# A nanobody against riboflavin kinase

The target is riboflavin kinase from an Erysipelotrichia bacterium, an enzyme that phosphorylates riboflavin. The site spans helical residues around L26 and L112, nearby strands, and loops bearing R21, R68 and R108. Every structure and binding outcome here is computed, and none is measured.

Target sequence: MEEKNNRLPIYETEGIVIHGRGNGKLLGMPTANLKIEDDMKLPKSGVYISRIYLDEQIFYGVTHIGRRPTIDDGKDISFETHILNFNKDIYGQKLKVQLFSKIRSIKRFAKLSSLFDQIKKDCAIAQEYWGIK

Starting nanobody: EVQLQASGGGLVQAGGSLRLSCAASGSIFDTYIMAWYRQSPGKERELVAKSALDRTIYADSVKGRFTISNDAAKNTVDLQMNSLKPEDTAVYYCNAFNPLGAYGGEEPEDVWGQGTQVTVSS

This is the structural model for those sequences.
Amino acid sequence: MEEKNNRLPIYETEGIVIHGRGNGKLLGMPTANLKIEDDMKLPKSGVYISRIYLDEQIFYGVTHIGRRPTIDDGKDISFETHILNFNKDIYGQKLKVQLFSKIRSIKRFAKLSSLFDQIKKDCAIAQEYWGIK
Amino acid sequence: EVQLQASGGGLVQAGGSLRLSCAASGSIFDTYIMAWYRQSPGKERELVAKSALDRTIYADSVKGRFTISNDAAKNTVDLQMNSLKPEDTAVYYCNAFNPLGAYGGEEPEDVWGQGTQVTVSS
Repeated sequence: MEEKNNRLPIYETEGIVIHGRGNGKLLGMPTANLKIEDDMKLPKSGVYISRIYLDEQIFYGVTHIGRRPTIDDGKDISFETHILNFNKDIYGQKLKVQLFSKIRSIKRFAKLSSLFDQIKKDCAIAQEYWGIK
Repeated sequence: EVQLQASGGGLVQAGGSLRLSCAASGSIFDTYIMAWYRQSPGKERELVAKSALDRTIYADSVKGRFTISNDAAKNTVDLQMNSLKPEDTAVYYCNAFNPLGAYGGEEPEDVWGQGTQVTVSS
């Protein structure tokens, strides 16, 4: 645990990385998806600055929390983390993800290019927050 | 909402080629992540190829043999399939997906076309 920052997370979870739709990989921003079975303590939908632990190594990233209604009135919860400076396939591995500041709420986009540009801005905010490139 | 119509399937000998086409009722470039999936009997539907913003991903089993491309003039997403193998026999489906917010959110558009049968004889 890095004590240099003295920042406390607002939420923390552990889980096994599962398969998502793979859209992050297509856009050059691979994501690690965690299955969230109970959203009682999960923060509001939005994009968050995050810190990730994998095999005692520390990484930094951006985590998206989404709650999508299903056709049968259920919820489809997404917890997708894009790990900065990271491109390994870690499906099936255990991650710990800590959330810190909320970068923004969910936005609707009419174009994929606008969504992609926003994700780049989100990553830049996380990089500045942690003081990394 | 976009509507998708897949076509171009058929019977072909191993080593042959087919071109599948997915016609869209509305603009697809810069709006949707377009994909081709396939489903063989007794198996789950699997990704074949995805395309968005001139980027592509292919399943390992089809790399070097299949090419996904957009045809702006016809407003289609095509799948050129070369060096076909009996294992490529499946129903092929096209898909258009538009996430409604960064990393998901409200009501995503996830549209599927009807399948087109590809049968590769040995």

Numbering is sequential along each chain, with no antibody scheme. Each step makes replacements in the binder's baseline, the best design so far.

## CDR2 and the middle of CDR3

Q: Binder A52 rests on target L26, N98 grazes target F109, and E106 forms a salt bridge with target R108. What do A52L, N98D and E106D do to affinity?

A: They sharply reduce predicted affinity, and no reliable pose emerges. Leucine may crowd the space around alanine, though the effects cannot be separated.

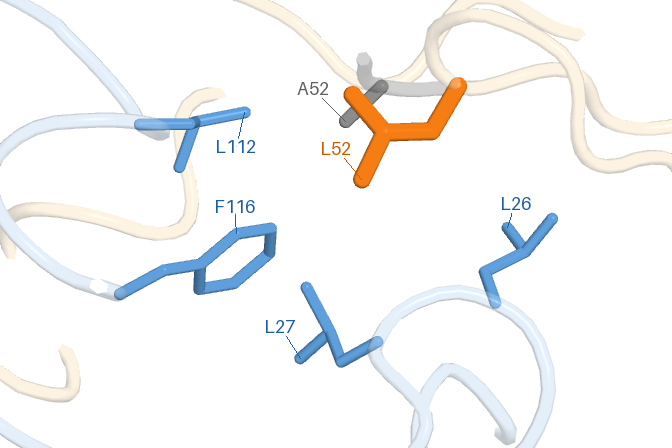
A52L near target L26, L27, L112 and F116, with the old side chain gray, the new one orange and target residues blue. Dashes in these pictures mark polar contacts in a single prediction; only those that persist from model to model count as bonds in the text.

Q: Binder A52 touches target L26, and Y103 lies against target H64. With A52F and Y103I, would the binder hold on more firmly?

A: No, far less firmly in the prediction, again without a dependable pose. Both variants so far enlarge residue 52, which hints at limited room there.

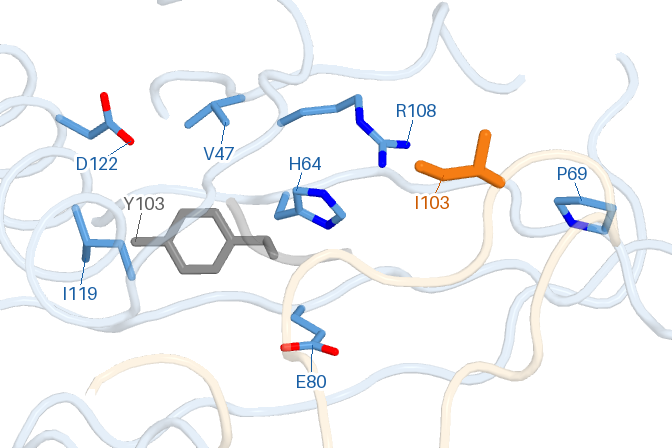
Y103I, overlaid on the baseline pose, near target H64, P69, E80 and R108.

Q: Binder Y103 meets target H64, and E106 pairs with target R108. Is the Y103N, E106D variant predicted to improve on the baseline?

A: Yes, and it becomes the baseline. The shorter D106 keeps the salt bridge, while N103 finds no lasting partner. Binder R55 leaves target L27 and sits near the similarly charged target K120. These contacts do not explain the gain.

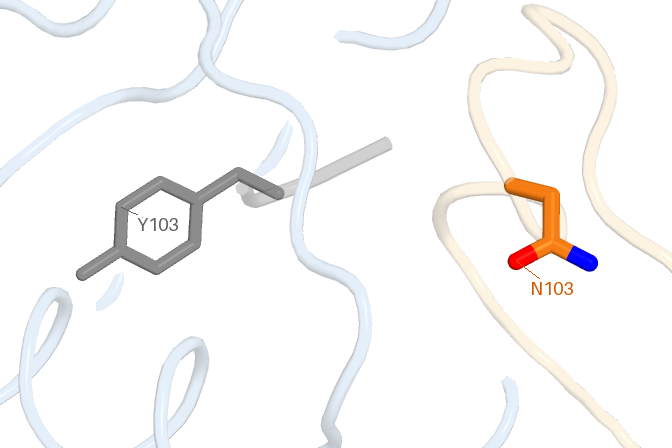
Y103N, with the old binder overlaid on the new pose and no target residue near enough to draw.

Q: Binder G105 brushes target R108, and E107 has no regular partner. Should the G105I, E107D variant bind worse than the baseline?

A: Yes, it is expected to bind worse and is dropped. I105 settles against target H64 and I106, D107 stays unpaired, and binder D106 loses its salt bridge to target R108. The new packing, including some at target N23, L26 and L27, may not repay that loss.

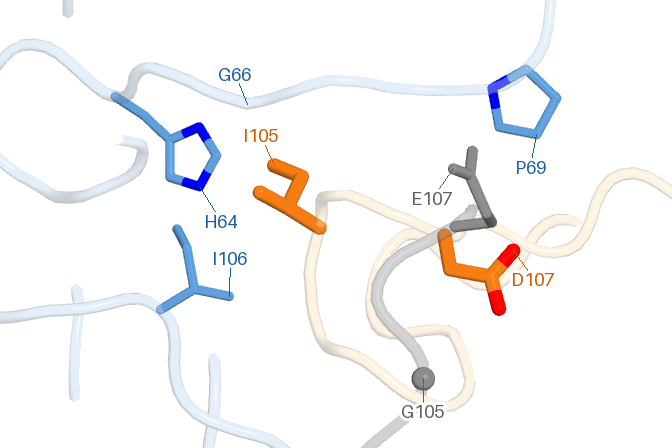
G105I and E107D near target H64, G66, P69 and I106, with the old binder overlaid on the new pose.

## CDR1, CDR2 and the target's helices

Q: Binder A52 now contacts target F116, I57 lies along target K25 and L26, and E107 is free. Should A52L with I57E and E107G count as a gain of binding?

A: No, predicted binding falls steeply, with no trustworthy pose. Besides possible crowding at 52, glutamate puts a charge against a greasy leucine, which may be costly.

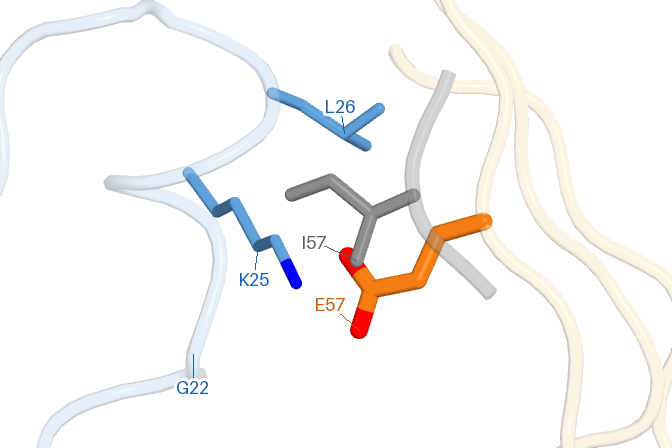
I57E beside target G22, K25 and L26.

Q: Binder D30 touches target K111 and hydrogen-bonds to target L112 and S113. Binder R55 packs against target L26 and bonds to its backbone, close to the positive target K120. What consequence do D30N and R55L have?

A: Modelled binding becomes stronger, and both replacements join the baseline. N30 preserves the aspartate's contacts. L55 gives up the hydrogen bond but nestles against target L26 and F116. A hydrophobic side chain probably suits this patch and avoids repulsion from K120, though neither replacement is tested alone.

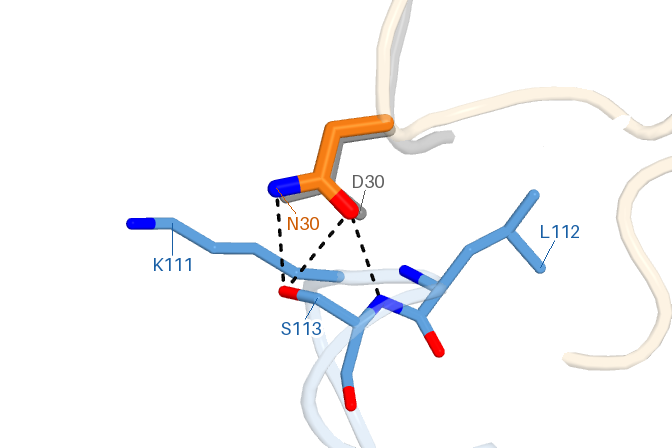
D30N beside target K111, L112 and S113.

## CDR3 and its neighbors

Q: Binder P99 sits on target L112, and D110 forms a salt bridge with target R21. What do P99R and D110L do to affinity?

A: They greatly reduce predicted affinity, and the pose moves. R99 reaches target E80 for a salt bridge, but L110 only skims target R21, and binder N95 loses its hydrogen bond to that arginine. The new charge pair apparently cannot replace the hold on R21 and the proline's packing.

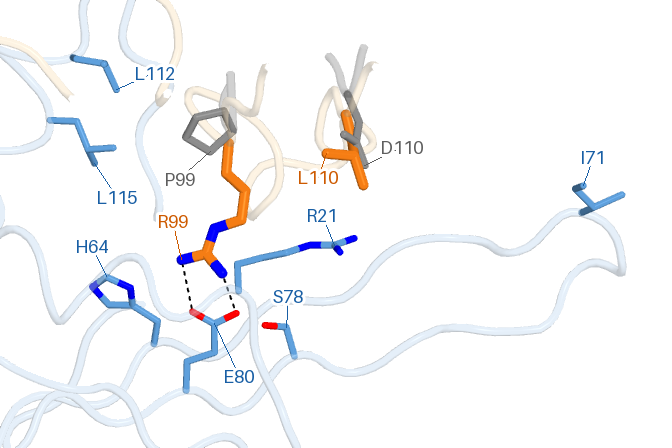
P99R and D110L among target R21, E80, L112 and L115.

Q: Binder A102 and G105 lack stable contacts, and E107 grazes target R68. Would A102G, G105I and E107D give a firmer hold?

A: No, the computed hold is about as firm as before, so the baseline stays. D107 forms a salt bridge with target R68, while G102 and I105 merely brush target R108 and R68, respectively. An exposed charge pair may be worth little when water competes for it.

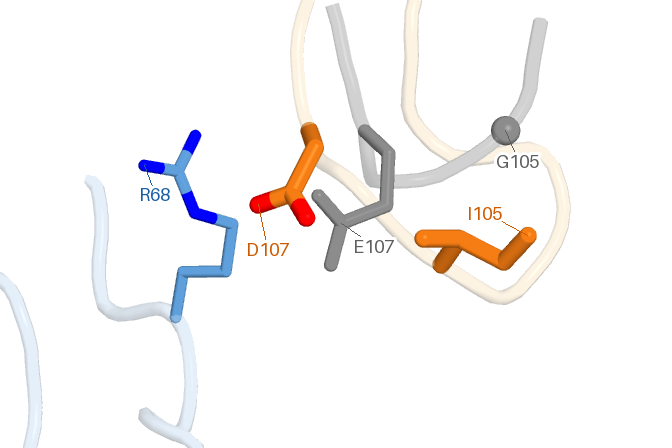
G105I and E107D near target R68, with the old binder overlaid on the new pose.

Q: Binder A52 meets target F116, I57 meets target K25 and L26, and P99 meets target L112. Is the A52M, I57Y, P99Q variant predicted to be an improvement?

A: No, it is a large step backward, with no credible pose. Added bulk in CDR2 or a polar group in place of proline could each spoil the fit.

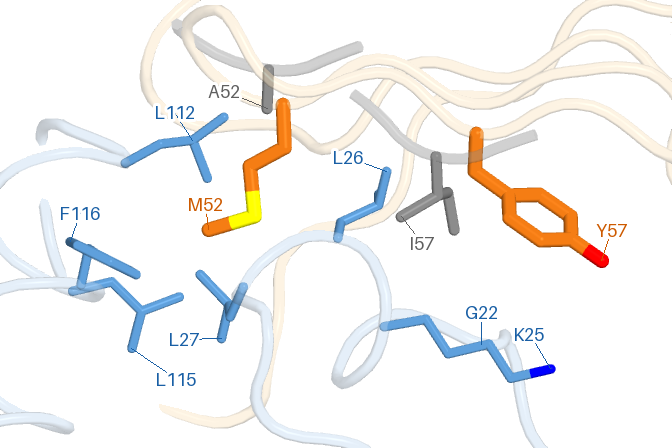
A52M and I57Y near target K25, L26, L112 and F116.

Q: Neither binder A102 nor G105 touches the target consistently. Should the A102G, G105I variant bind worse?

A: No, it should bind about the same, and it is not kept. Binder I105 and N103 now lean on target I106, and G102 stays free. This packing seems to add little.

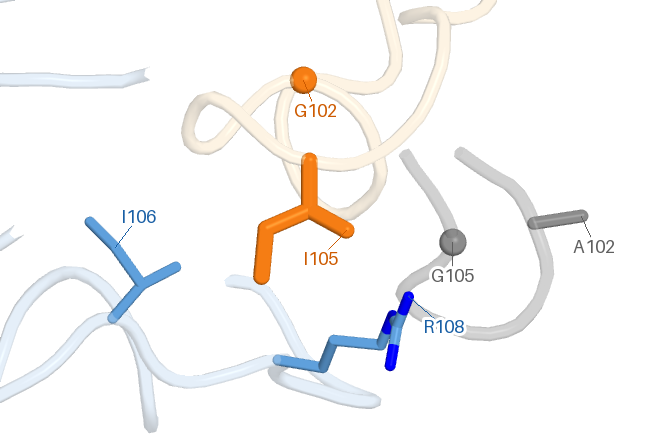
G105I and A102G near target I106 and R108, with the old binder overlaid on the new pose.

Q: Binder A52 touches target F116, F97 lies against target R21 and I71, and E109 is unpartnered. Should A52G with F97L and E109Y count as a gain of binding?

A: No, it loses heavily in the prediction and has no convincing pose. Glycine removes alanine's methyl group, and leucine lacks the flat ring that can lie along an arginine. Position 52 may need a close fit, with smaller as unwelcome as larger, but the other replacements could be responsible.

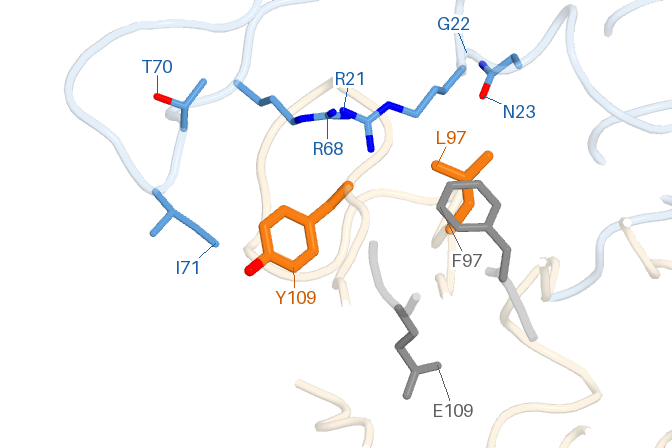
F97L and E109Y near target R21, N23, R68 and I71.

Q: Binder G105 and P108 make no persistent contact here, and E107 skims target R68. What consequence do G105I, E107D and P108G have?

A: Predicted binding becomes stronger, and all three enter the baseline. The pose shifts. I105 packs against target N23, F116 and I119, its backbone bonding to target N23 and E80, while D107 pairs with target R68. Binder L100 gains a backbone bond to target F109, and binder D106 gives up target R108 for polar contacts around target R21 to N23.

G108 itself has no steady partner. Since G105I and E107D bring no gain in earlier variants, trading rigid proline for glycine plausibly lets the loop seat the isoleucine, although P108G is never tested alone.

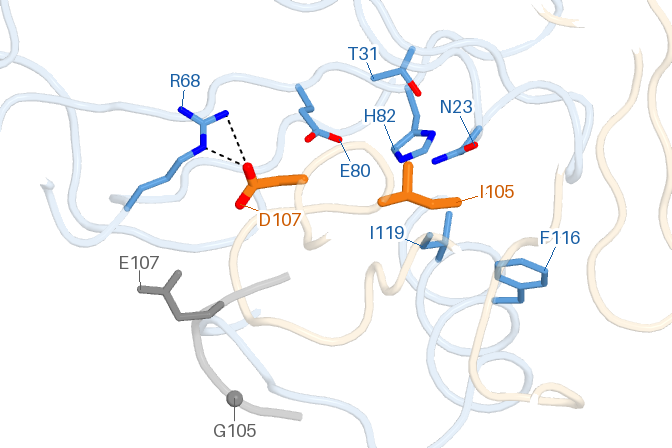
G105I and E107D near target N23, R68, E80, F116 and I119, with the old binder overlaid on the new pose.

## CDR1 and CDR3 at the helices and strands

Q: Binder T31 grazes target L112. Binder N103 rests on target G66 and hydrogen-bonds to target R67 and S78. What do T31I and N103A do to affinity?

A: They leave predicted affinity about level, and the baseline stands. I31 is as marginal as the threonine, and A103 touches target I106 in place of binder A102. The asparagine's hydrogen bonds appear dispensable.

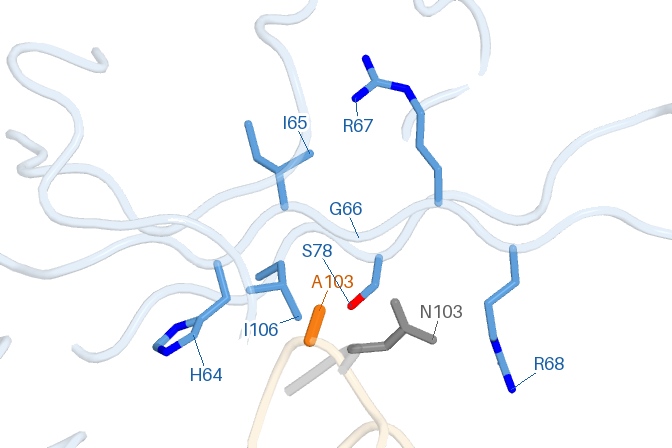
N103A near target G66, R67, S78 and I106.

Q: Binder N30 holds target K111, L112 and S113, while N103 meets target G66, R67 and S78. Would restoring the starting residues, with N30D and N103Y, give a firmer hold?

A: No, the modelled hold is much the same, so neither is adopted. D30 makes the same contacts, and Y103 lies along target G66 to R68 while keeping the backbone bond to target S78. This suggests, without proving it, that R55L and E106D matter more than their companions in the earlier gains.

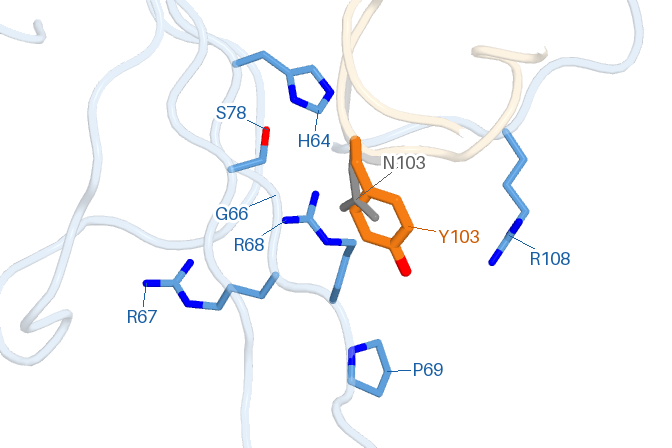
N103Y near target G66, R67, R68 and S78.

Q: Binder A52 touches target F116, I105 packs against target N23, F116 and I119, and D110 pairs with target R21. Is the A52L, I105D, D110S variant predicted to improve on the baseline?

A: No, it is far worse and yields no reliable pose. Aspartate would bring a charge into hydrophobic surroundings near the acidic target E80, serine cannot form the salt bridge, and leucine may crowd position 52. Any of these could contribute.

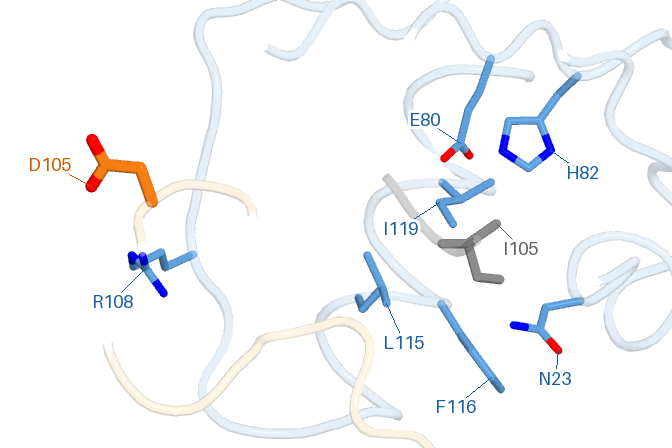
I105D, overlaid on the baseline pose, near target N23, E80, F116 and I119.

## The whole interface

The best design carries D30N, R55L, Y103N, G105I, E106D, E107D and P108G. It is predicted to bind far better than the starting nanobody, with a confidently modelled interface.

Final sequence: EVQLQASGGGLVQAGGSLRLSCAASGSIFNTYIMAWYRQSPGKERELVAKSALDLTIYADSVKGRFTISNDAAKNTVDLQMNSLKPEDTAVYYCNAFNPLGANGIDDGEDVWGQGTQVTVSS

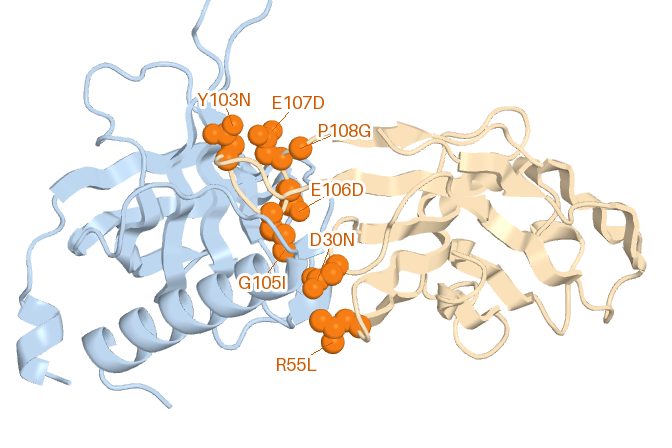
The final complex, with the target pale blue, the binder pale orange and side chains that differ from the start as orange spheres.

The predictions favor hydrophobic cover for target L26, L112, F116 and I119, supplied by binder I33, A52, L53, L55, I57, P99, L100 and I105. In CDR3, they favor isoleucine at 105 together with a flexible glycine at 108.

They also favor surrounding target R21 with an acid at binder 110, a hydrogen-bonding residue at 95 and an aromatic ring at 97. Binder D106 adds polar contacts there, and D107 pairs with target R68. Binder position 30 grips the helix at target L112 and S113 with either aspartate or asparagine, while position 103 accepts asparagine, alanine or tyrosine.

The predictions argue against resizing binder A52, replacing I57, F97 or P99, removing the acid at 110, or putting a charge at 105. Each warning comes from replacements made in combination, with A52 the most frequent common factor.